# Side-chain changes in an antibody Fv against a sigma 54 modulation protein

A binder at this site must cover exposed hydrophobic side chains while accommodating the acidic and basic groups interspersed among them, across a β-sheet face and its adjoining loops. The target is the sigma 54 modulation protein / S30EA ribosomal protein from Planctomycetota. All structures and binding effects here are model predictions, and experiments might show otherwise.

Target: MAISVHARGIRMTESLKSWVETKLESAVSRLGHRGQSVRVLLFDENGPNRGGEDKACRVVVRMARNETLVVEDKDVHIHALVDRVCDRIALAIDRRAERRRAHR

Starting Fv: VH: QVHLVQSGSELKKPGASVKVSCKASGYTITKYNIKWVRQAPGQGLEWMGWINTKTGEPAYAQGFTGRFVFSLDTSVDTAFLEISSLKTEDTGIYYCATSPPIDPDDDGYNLFALNVWGRGTLVTVSS VL: QSVLTQPPSASGTPGQSVNISCSGSSSNILENFVYWYQQLPGTAPKLLIYRDNNRPSGVPDRFSGSKSDTSASLAISGLRSEDEADYYCATLEGMSTDILFGGGTKLTVL

Predicted complex (target, then binder):
Amino acid sequence: MAISVHARGIRMTESLKSWVETKLESAVSRLGHRGQSVRVLLFDENGPNRGGEDKACRVVVRMARNETLVVEDKDVHIHALVDRVCDRIALAIDRRAERRRAHR
Amino acid sequence: QVHLVQSGSELKKPGASVKVSCKASGYTITKYNIKWVRQAPGQGLEWMGWINTKTGEPAYAQGFTGRFVFSLDTSVDTAFLEISSLKTEDTGIYYCATSPPIDPDDDGYNLFALNVWGRGTLVTVSS
Amino acid sequence: QSVLTQPPSASGTPGQSVNISCSGSSSNILENFVYWYQQLPGTAPKLLIYRDNNRPSGVPDRFSGSKSDTSASLAISGLRSEDEADYYCATLEGMSTDILFGGGTKLTVL
Repeated sequence: MAISVHARGIRMTESLKSWVETKLESAVSRLGHRGQSVRVLLFDENGPNRGGEDKACRVVVRMARNETLVVEDKDVHIHALVDRVCDRIALAIDRRAERRRAHR
Repeated sequence: QVHLVQSGSELKKPGASVKVSCKASGYTITKYNIKWVRQAPGQGLEWMGWINTKTGEPAYAQGFTGRFVFSLDTSVDTAFLEISSLKTEDTGIYYCATSPPIDPDDDGYNLFALNVWGRGTLVTVSS
Repeated sequence: QSVLTQPPSASGTPGQSVNISCSGSSSNILENFVYWYQQLPGTAPKLLIYRDNNRPSGVPDRFSGSKSDTSASLAISGLRSEDEADYYCATLEGMSTDILFGGGTKLTVL
């Protein structure tokens, strides 16, 4: 499963990129062979006030049969942002798996 | 509340320049980025790009990287669009828009929903 | 170059339902949120639908959005004469911050 990390208006260090890739790999690990790709965009976004949230993250997980999972979020702290996005992705994957089992 | 007040209509000749304004009203312009959208007469909406109102850094859509300049003056809560070397095909309505929270609980999830628009500035370029 | 395709026109009679389609691709509609805008004659666009199927406060529930695969649809039930307007779908292109608008659909209420 290919993971690509993109940035706009945020300095993407090799350590940040590697950390993001590791967090995403863990978040999508349950997909196994059904996962096709994970694409991440990190960018600047103004929050509701001057000291508010100004980092944004959009993650697209592409799965078989043209199914996708899209999560967006923002935070003032990029590591907290990515952690929360990854938690939401992992939870969404688990919910899809539970629904499929319940219908069988 | 969050409002955008745009400058009035402009009539220009080819080769001139125009600078249209978009003033934030009811809030401080650095809270939300300003997006720019063009609509030629009888045509659809066309994305031009946006300016980060905290840093002043513009991002231009393809096709708008030349004669079009986004700028910002935070001291008067105003964003600007400047078009140089005007051509007749630049005739149209120029909108500014922004993306404040739509619902108090939806903060951060509506980054590209254009839910507040200026009324538009008609720019007419004719010889 | 990516294009969002909408029918150039649609029509219905008061009280009927109409669907306006928006066809895109895997790099836009499939992978990004879809938005819908209403533009009444002589006015600025107004947001109708965000994040595929959510309505802002003040938008009647007879407007609904849906998405399947690389296509999106705006449904308008209980048509009224005031619904006569241009309707635009929009999404993001790829992993960018660039909005891609559909060509627009002129809705006539007969």

Binder residues are marked HC (heavy chain) or LC (light chain) and numbered sequentially along each chain; unmarked residues belong to the target. Each variant is built on and compared with the current lead, initially the starting Fv.

## 1. HC asparagine 33 to tyrosine, LC glutamate 31 to tryptophan

In CDR-H1, HC Asn33 hydrogen-bonds to Glu45 and Asn46. In CDR-L1, LC Glu31 forms salt bridges with Arg39 and Arg62 and lies against Val60. Computed binding goes down, and the variant has no reliable pose. Both mutations replace compact polar groups with aromatic rings, so either could be responsible.

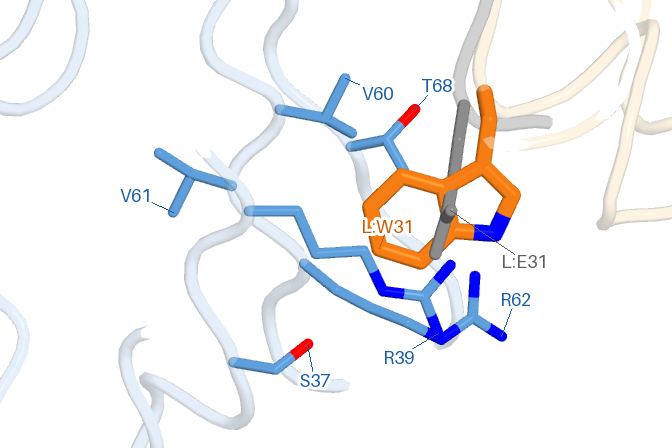
LC glutamate 31 to tryptophan near Arg39, Val60 and Arg62, with the old side chain gray, the new one orange and target residues blue. In every panel, a dashed line is a polar contact in that particular model; the text follows the consensus of the predictions, so the two can differ.

## 2. HC lysine 35 to threonine

HC Lys35, in CDR-H1, makes no persistent target contact. Predicted binding is essentially unchanged. Threonine makes none either, which probably explains the indifference, and the lysine stays.

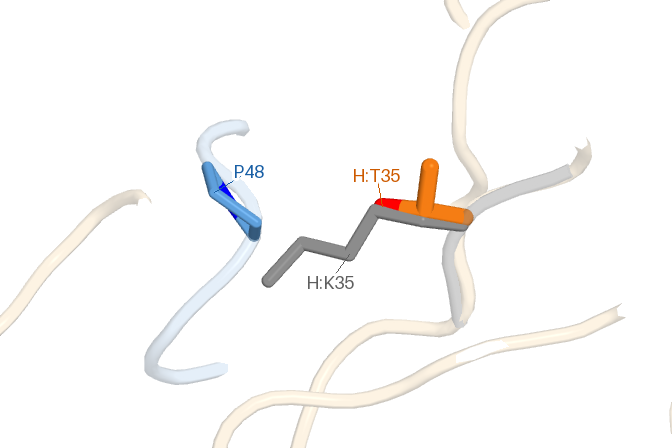
HC lysine 35 to threonine with Pro48, the old binder superposed on the new pose.

## 3. HC threonine 30 to leucine, LC phenylalanine 33 to alanine

The backbone of HC Thr30 hydrogen-bonds to Asn46, while LC Phe33 covers Val70 and Glu72. This pair is expected to reduce affinity. The binding geometry becomes uncertain. Removing the ring plausibly uncovers Val70, although the leucine may also contribute.

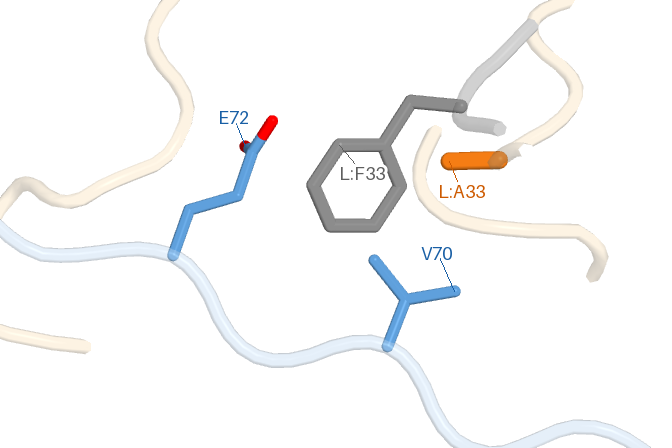
LC phenylalanine 33 to alanine beside Val70 and Glu72.

## 4. LC methionine 95 to tyrosine

From CDR-L3, LC Met95 nestles against His6, Arg39, Val40 and Leu41 on the sheet. Predicted binding is sharply reduced, with no dependable placement of the Fv. A flexible methionine can adapt to this uneven surface, whereas a rigid ring probably cannot.

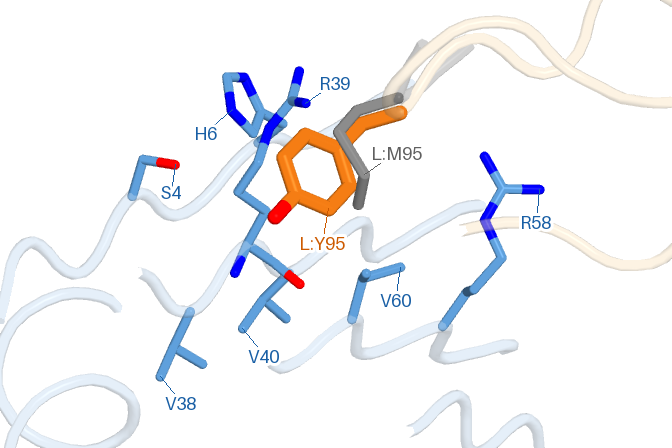
LC methionine 95 to tyrosine near His6, Arg39 and Val40, the variant superposed on the earlier design's pose.

## 5. HC glycine 108 to serine, LC leucine 30 to isoleucine

HC Gly108, in CDR-H3, grazes Lys74. LC Leu30 rests on Asn66 and Thr68, and its backbone hydrogen-bonds to Thr68. The variant ranks lower, and its contacts cannot be assigned with confidence. Branching next to the backbone may disturb the fit at Thr68, but the serine's effect is not separable.

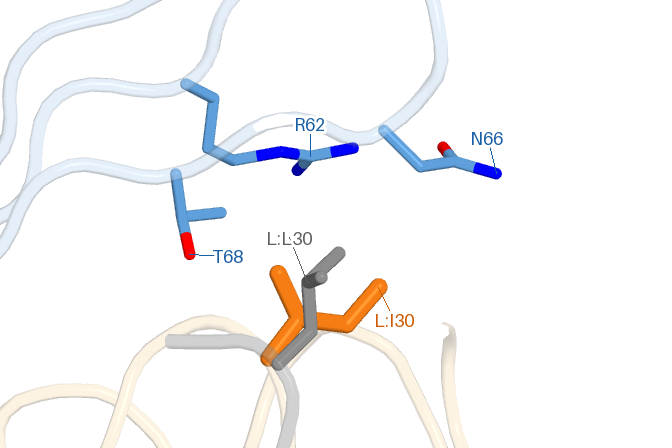
LC leucine 30 to isoleucine with Arg62, Asn66 and Thr68.

## 6. HC phenylalanine 112 to tyrosine, LC glutamate 31 to tyrosine

HC Phe112, in CDR-H3, contacts the Phe43 ring, and LC Glu31 pairs with Arg39 and Arg62. Together the mutations are expected to hurt binding. No clear pose emerges. Loss of the carboxylate is a likely cause, though a hydroxyl near Phe43 could add a desolvation cost.

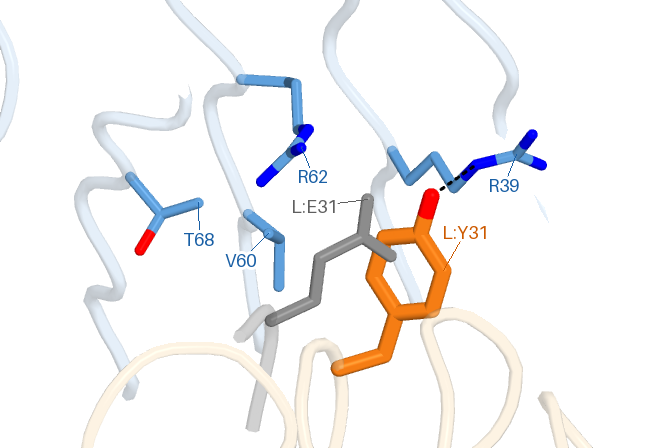
LC glutamate 31 to tyrosine with Arg39, Val60 and Arg62.

## 7. LC leucine 30 to tyrosine

LC Leu30, with its contacts to Asn66 and Thr68, is now mutated alone. Computed binding goes down, and the model cannot settle on an arrangement. The ring may be too large to sit where leucine does.

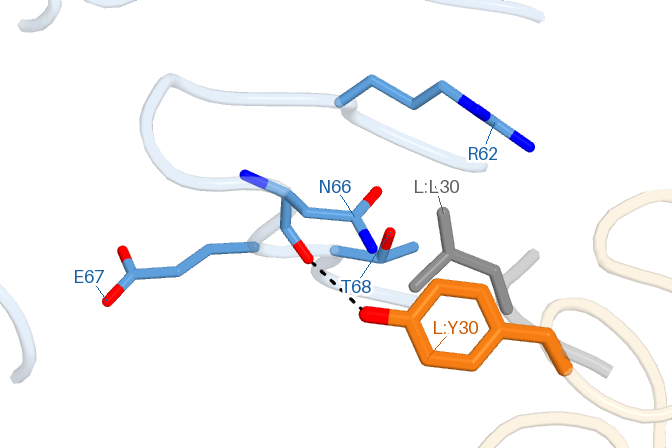
LC leucine 30 to tyrosine beside Asn66, Glu67 and Thr68.

## 8. HC leucine 111 to phenylalanine, LC methionine 95 to glutamine

HC Leu111 lies against Phe43 and Glu45, and LC Met95 occupies the patch around Val40 and Leu41. Predicted binding is reduced, and the pose is unresolved. Glutamine is close to methionine in size but polar, which may suit that patch poorly. Crowding by the phenylalanine is equally possible.

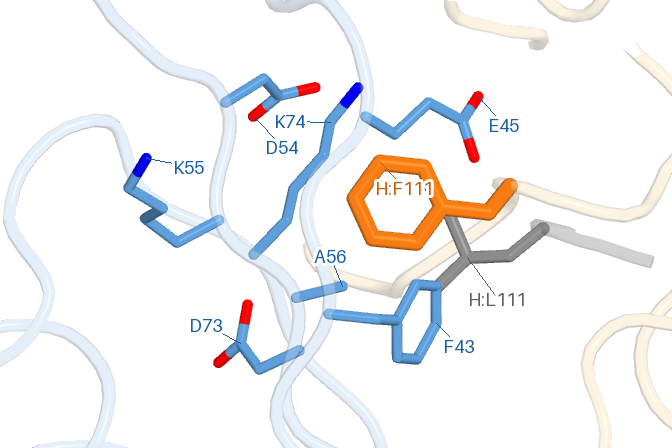
HC leucine 111 to phenylalanine near Phe43, Glu45, Ala56 and Lys74.

## 9. HC glycine 108 to aspartate

HC Gly108 has only its glancing contact with Lys74. The mutation is expected to enhance affinity, and the variant becomes the current lead. HC Asp108 forms a salt bridge with Arg88 on a helix. HC Tyr109 leaves Glu72 for Lys74, which HC Leu111 also reaches. The new charge pair and repacking probably outweigh an unfavorable approach of LC Arg51 to Arg88.

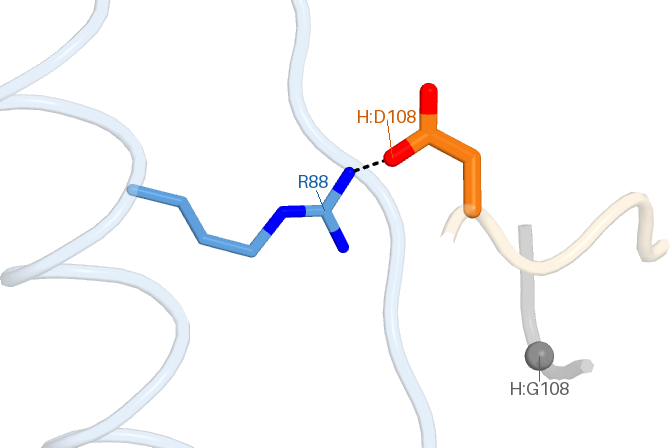
HC glycine 108 to aspartate with Arg88, the old binder superposed on the new pose.

## 10. HC asparagine 52 to lysine, LC leucine 92 to phenylalanine

HC Asn52, in CDR-H2, lightly touches Asp44 and Asn46, while LC Leu92, in CDR-L3, leans on Arg58. This variant ranks far lower and yields no trustworthy pose. Both replacements are larger and may crowd the interface. The nearby Asp44 is evidently not enough to make this lysine-bearing pair favorable.

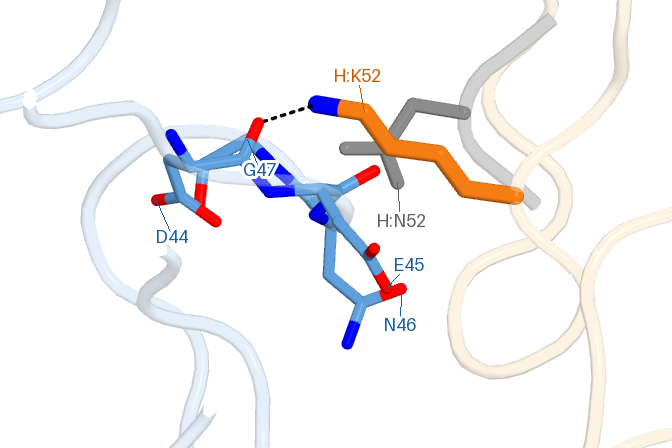
HC asparagine 52 to lysine beside Asp44, Glu45 and Asn46.

## 11. HC tryptophan 50 to arginine, HC tyrosine 109 to asparagine

HC Trp50, in CDR-H2, makes marginal contact with Arg8 and Asp44, and HC Tyr109 rests on Asp73 and Lys74. Predicted binding is improved, so both mutations enter the current lead.

HC Arg50 forms a salt bridge with Asp44, which also gains a hydrogen bond from HC Asn52. HC Asn109 only skims Asp73 and Lys74, while HC Leu111 extends to Ala56 and Glu72. Arg88 loses both its bridge to HC Asp108 and its repulsive neighbor LC Arg51. Better pairing of Asp44 is a plausible explanation, but neither mutation is tested alone.

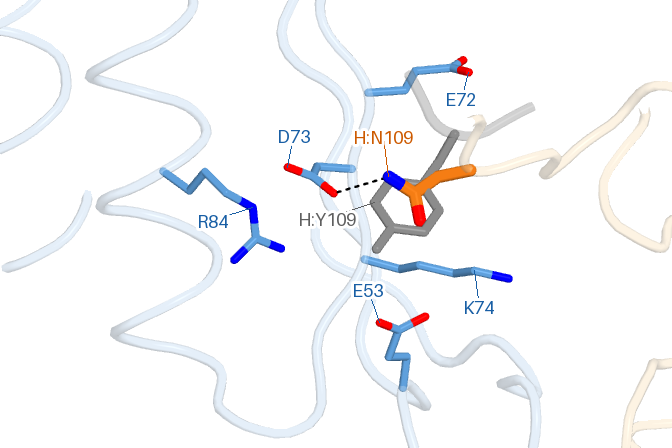
HC tyrosine 109 to asparagine near Glu72, Asp73 and Lys74.

## 12. LC glutamate 31 to methionine

LC Glu31 still bridges Arg39 and Arg62, with its side chain against Val60 and Arg62. Computed binding goes down steeply. Methionine keeps only the Val60 contact. The bridge from HC Arg50 to Asp44 and the backbone bond from LC Leu30 to Thr68 also disappear, while HC Lys54 gains packing on Asn46 and the LC Met95 backbone bonds to Arg58. Since all three neutral replacements occur in lower-ranked variants, the negative charge probably matters most here.

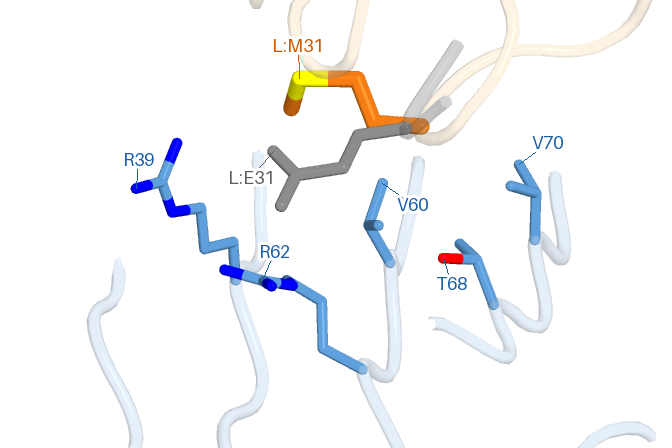
LC glutamate 31 to methionine with Arg39, Val60 and Arg62.

## 13. LC leucine 30 to glycine

LC Leu30 retains its packing on Asn66 and Thr68 and its backbone bond to Thr68. Removing the side chain is expected to hurt binding severely. Glycine just brushes Thr68, the hydrogen bond is gone, and LC Glu31 no longer lies against Arg62. Taken with the tyrosine and isoleucine variants, this suggests that leucine's size and shape help position CDR-L1.

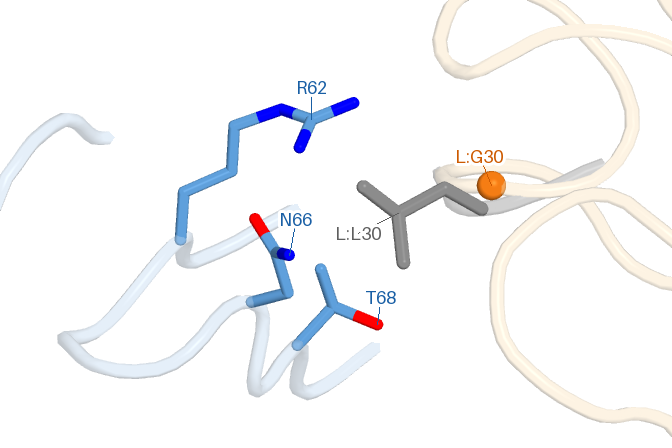
LC leucine 30 to glycine with Arg62, Asn66 and Thr68.

## 14. HC lysine 31 to glycine, LC threonine 97 to isoleucine

In the current lead, HC Lys31 sits loosely along the loop from Asn46 to Asn49, and LC Thr97, in CDR-L3, contacts Phe43. Computed binding goes up substantially, and both mutations are kept.

HC Gly31 makes a backbone-to-backbone hydrogen bond with Gly47, and LC Ile97 covers Arg8 as well as Phe43. HC Asn33 adds a bond to the Asp44 backbone and packing on Glu45, while HC Lys54 meets Asn46. Glycine may let the loops approach more closely, and isoleucine offers more nonpolar surface, but their shares are unknown.

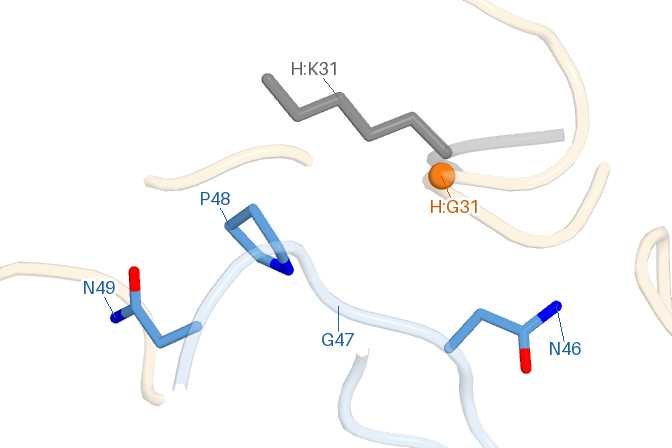
HC lysine 31 to glycine beside Asn46, Gly47, Pro48 and Asn49.

## The final design

Variant 14 is the best overall, ranking far higher than the starting Fv in predicted binding, with a confidently modelled interface. It carries HC Gly31, HC Arg50, HC Asp108, HC Asn109 and LC Ile97.

Final Fv: VH: QVHLVQSGSELKKPGASVKVSCKASGYTITGYNIKWVRQAPGQGLEWMGRINTKTGEPAYAQGFTGRFVFSLDTSVDTAFLEISSLKTEDTGIYYCATSPPIDPDDDDNNLFALNVWGRGTLVTVSS VL: QSVLTQPPSASGTPGQSVNISCSGSSSNILENFVYWYQQLPGTAPKLLIYRDNNRPSGVPDRFSGSKSDTSASLAISGLRSEDEADYYCATLEGMSIDILFGGGTKLTVL

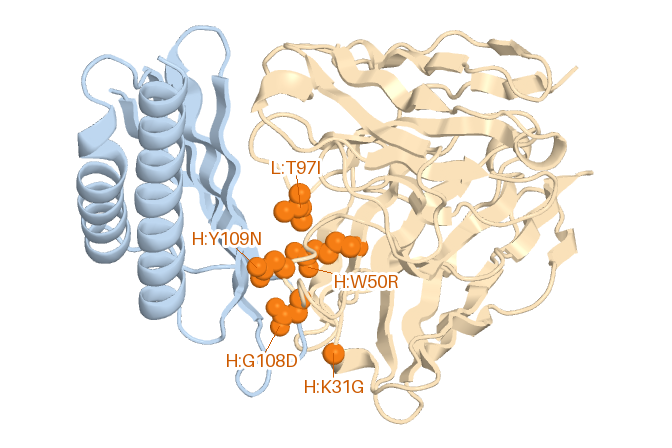
The final complex, with the target pale blue, the binder pale orange and side chains that differ from the start as orange spheres.

## What this target wants

On the sheet, the predictions favor a carboxylate at LC 31 between Arg39 and Arg62, leucine at LC 30 against Thr68, and flexible methionine at LC 95 over Val40 and Leu41. Neutralizing the first, shrinking the second or placing tyrosine at the third brings large predicted losses. The favored design also surrounds Phe43 with hydrophobic HC Leu111, HC Phe112 and LC Ile97, and covers Val70 with LC Phe33, though these positions are varied only in pairs.

From Asp44 to Gly47, the predictions favor close polar pairing: HC Arg50 with Asp44, HC Asn33 and HC Asn52 with Asn46, and HC Gly31 with the target backbone. HC Lys35, initially without a partner, ends up bridging Glu45. Aspartate is favored at HC 108, but its role depends on context: it finally contacts Pro48, Asn49 and Lys74 rather than Arg88, and lies near the like-charged Glu53. Throughout, the predictions argue against forcing aromatic rings into positions already fitted by smaller or more flexible side chains.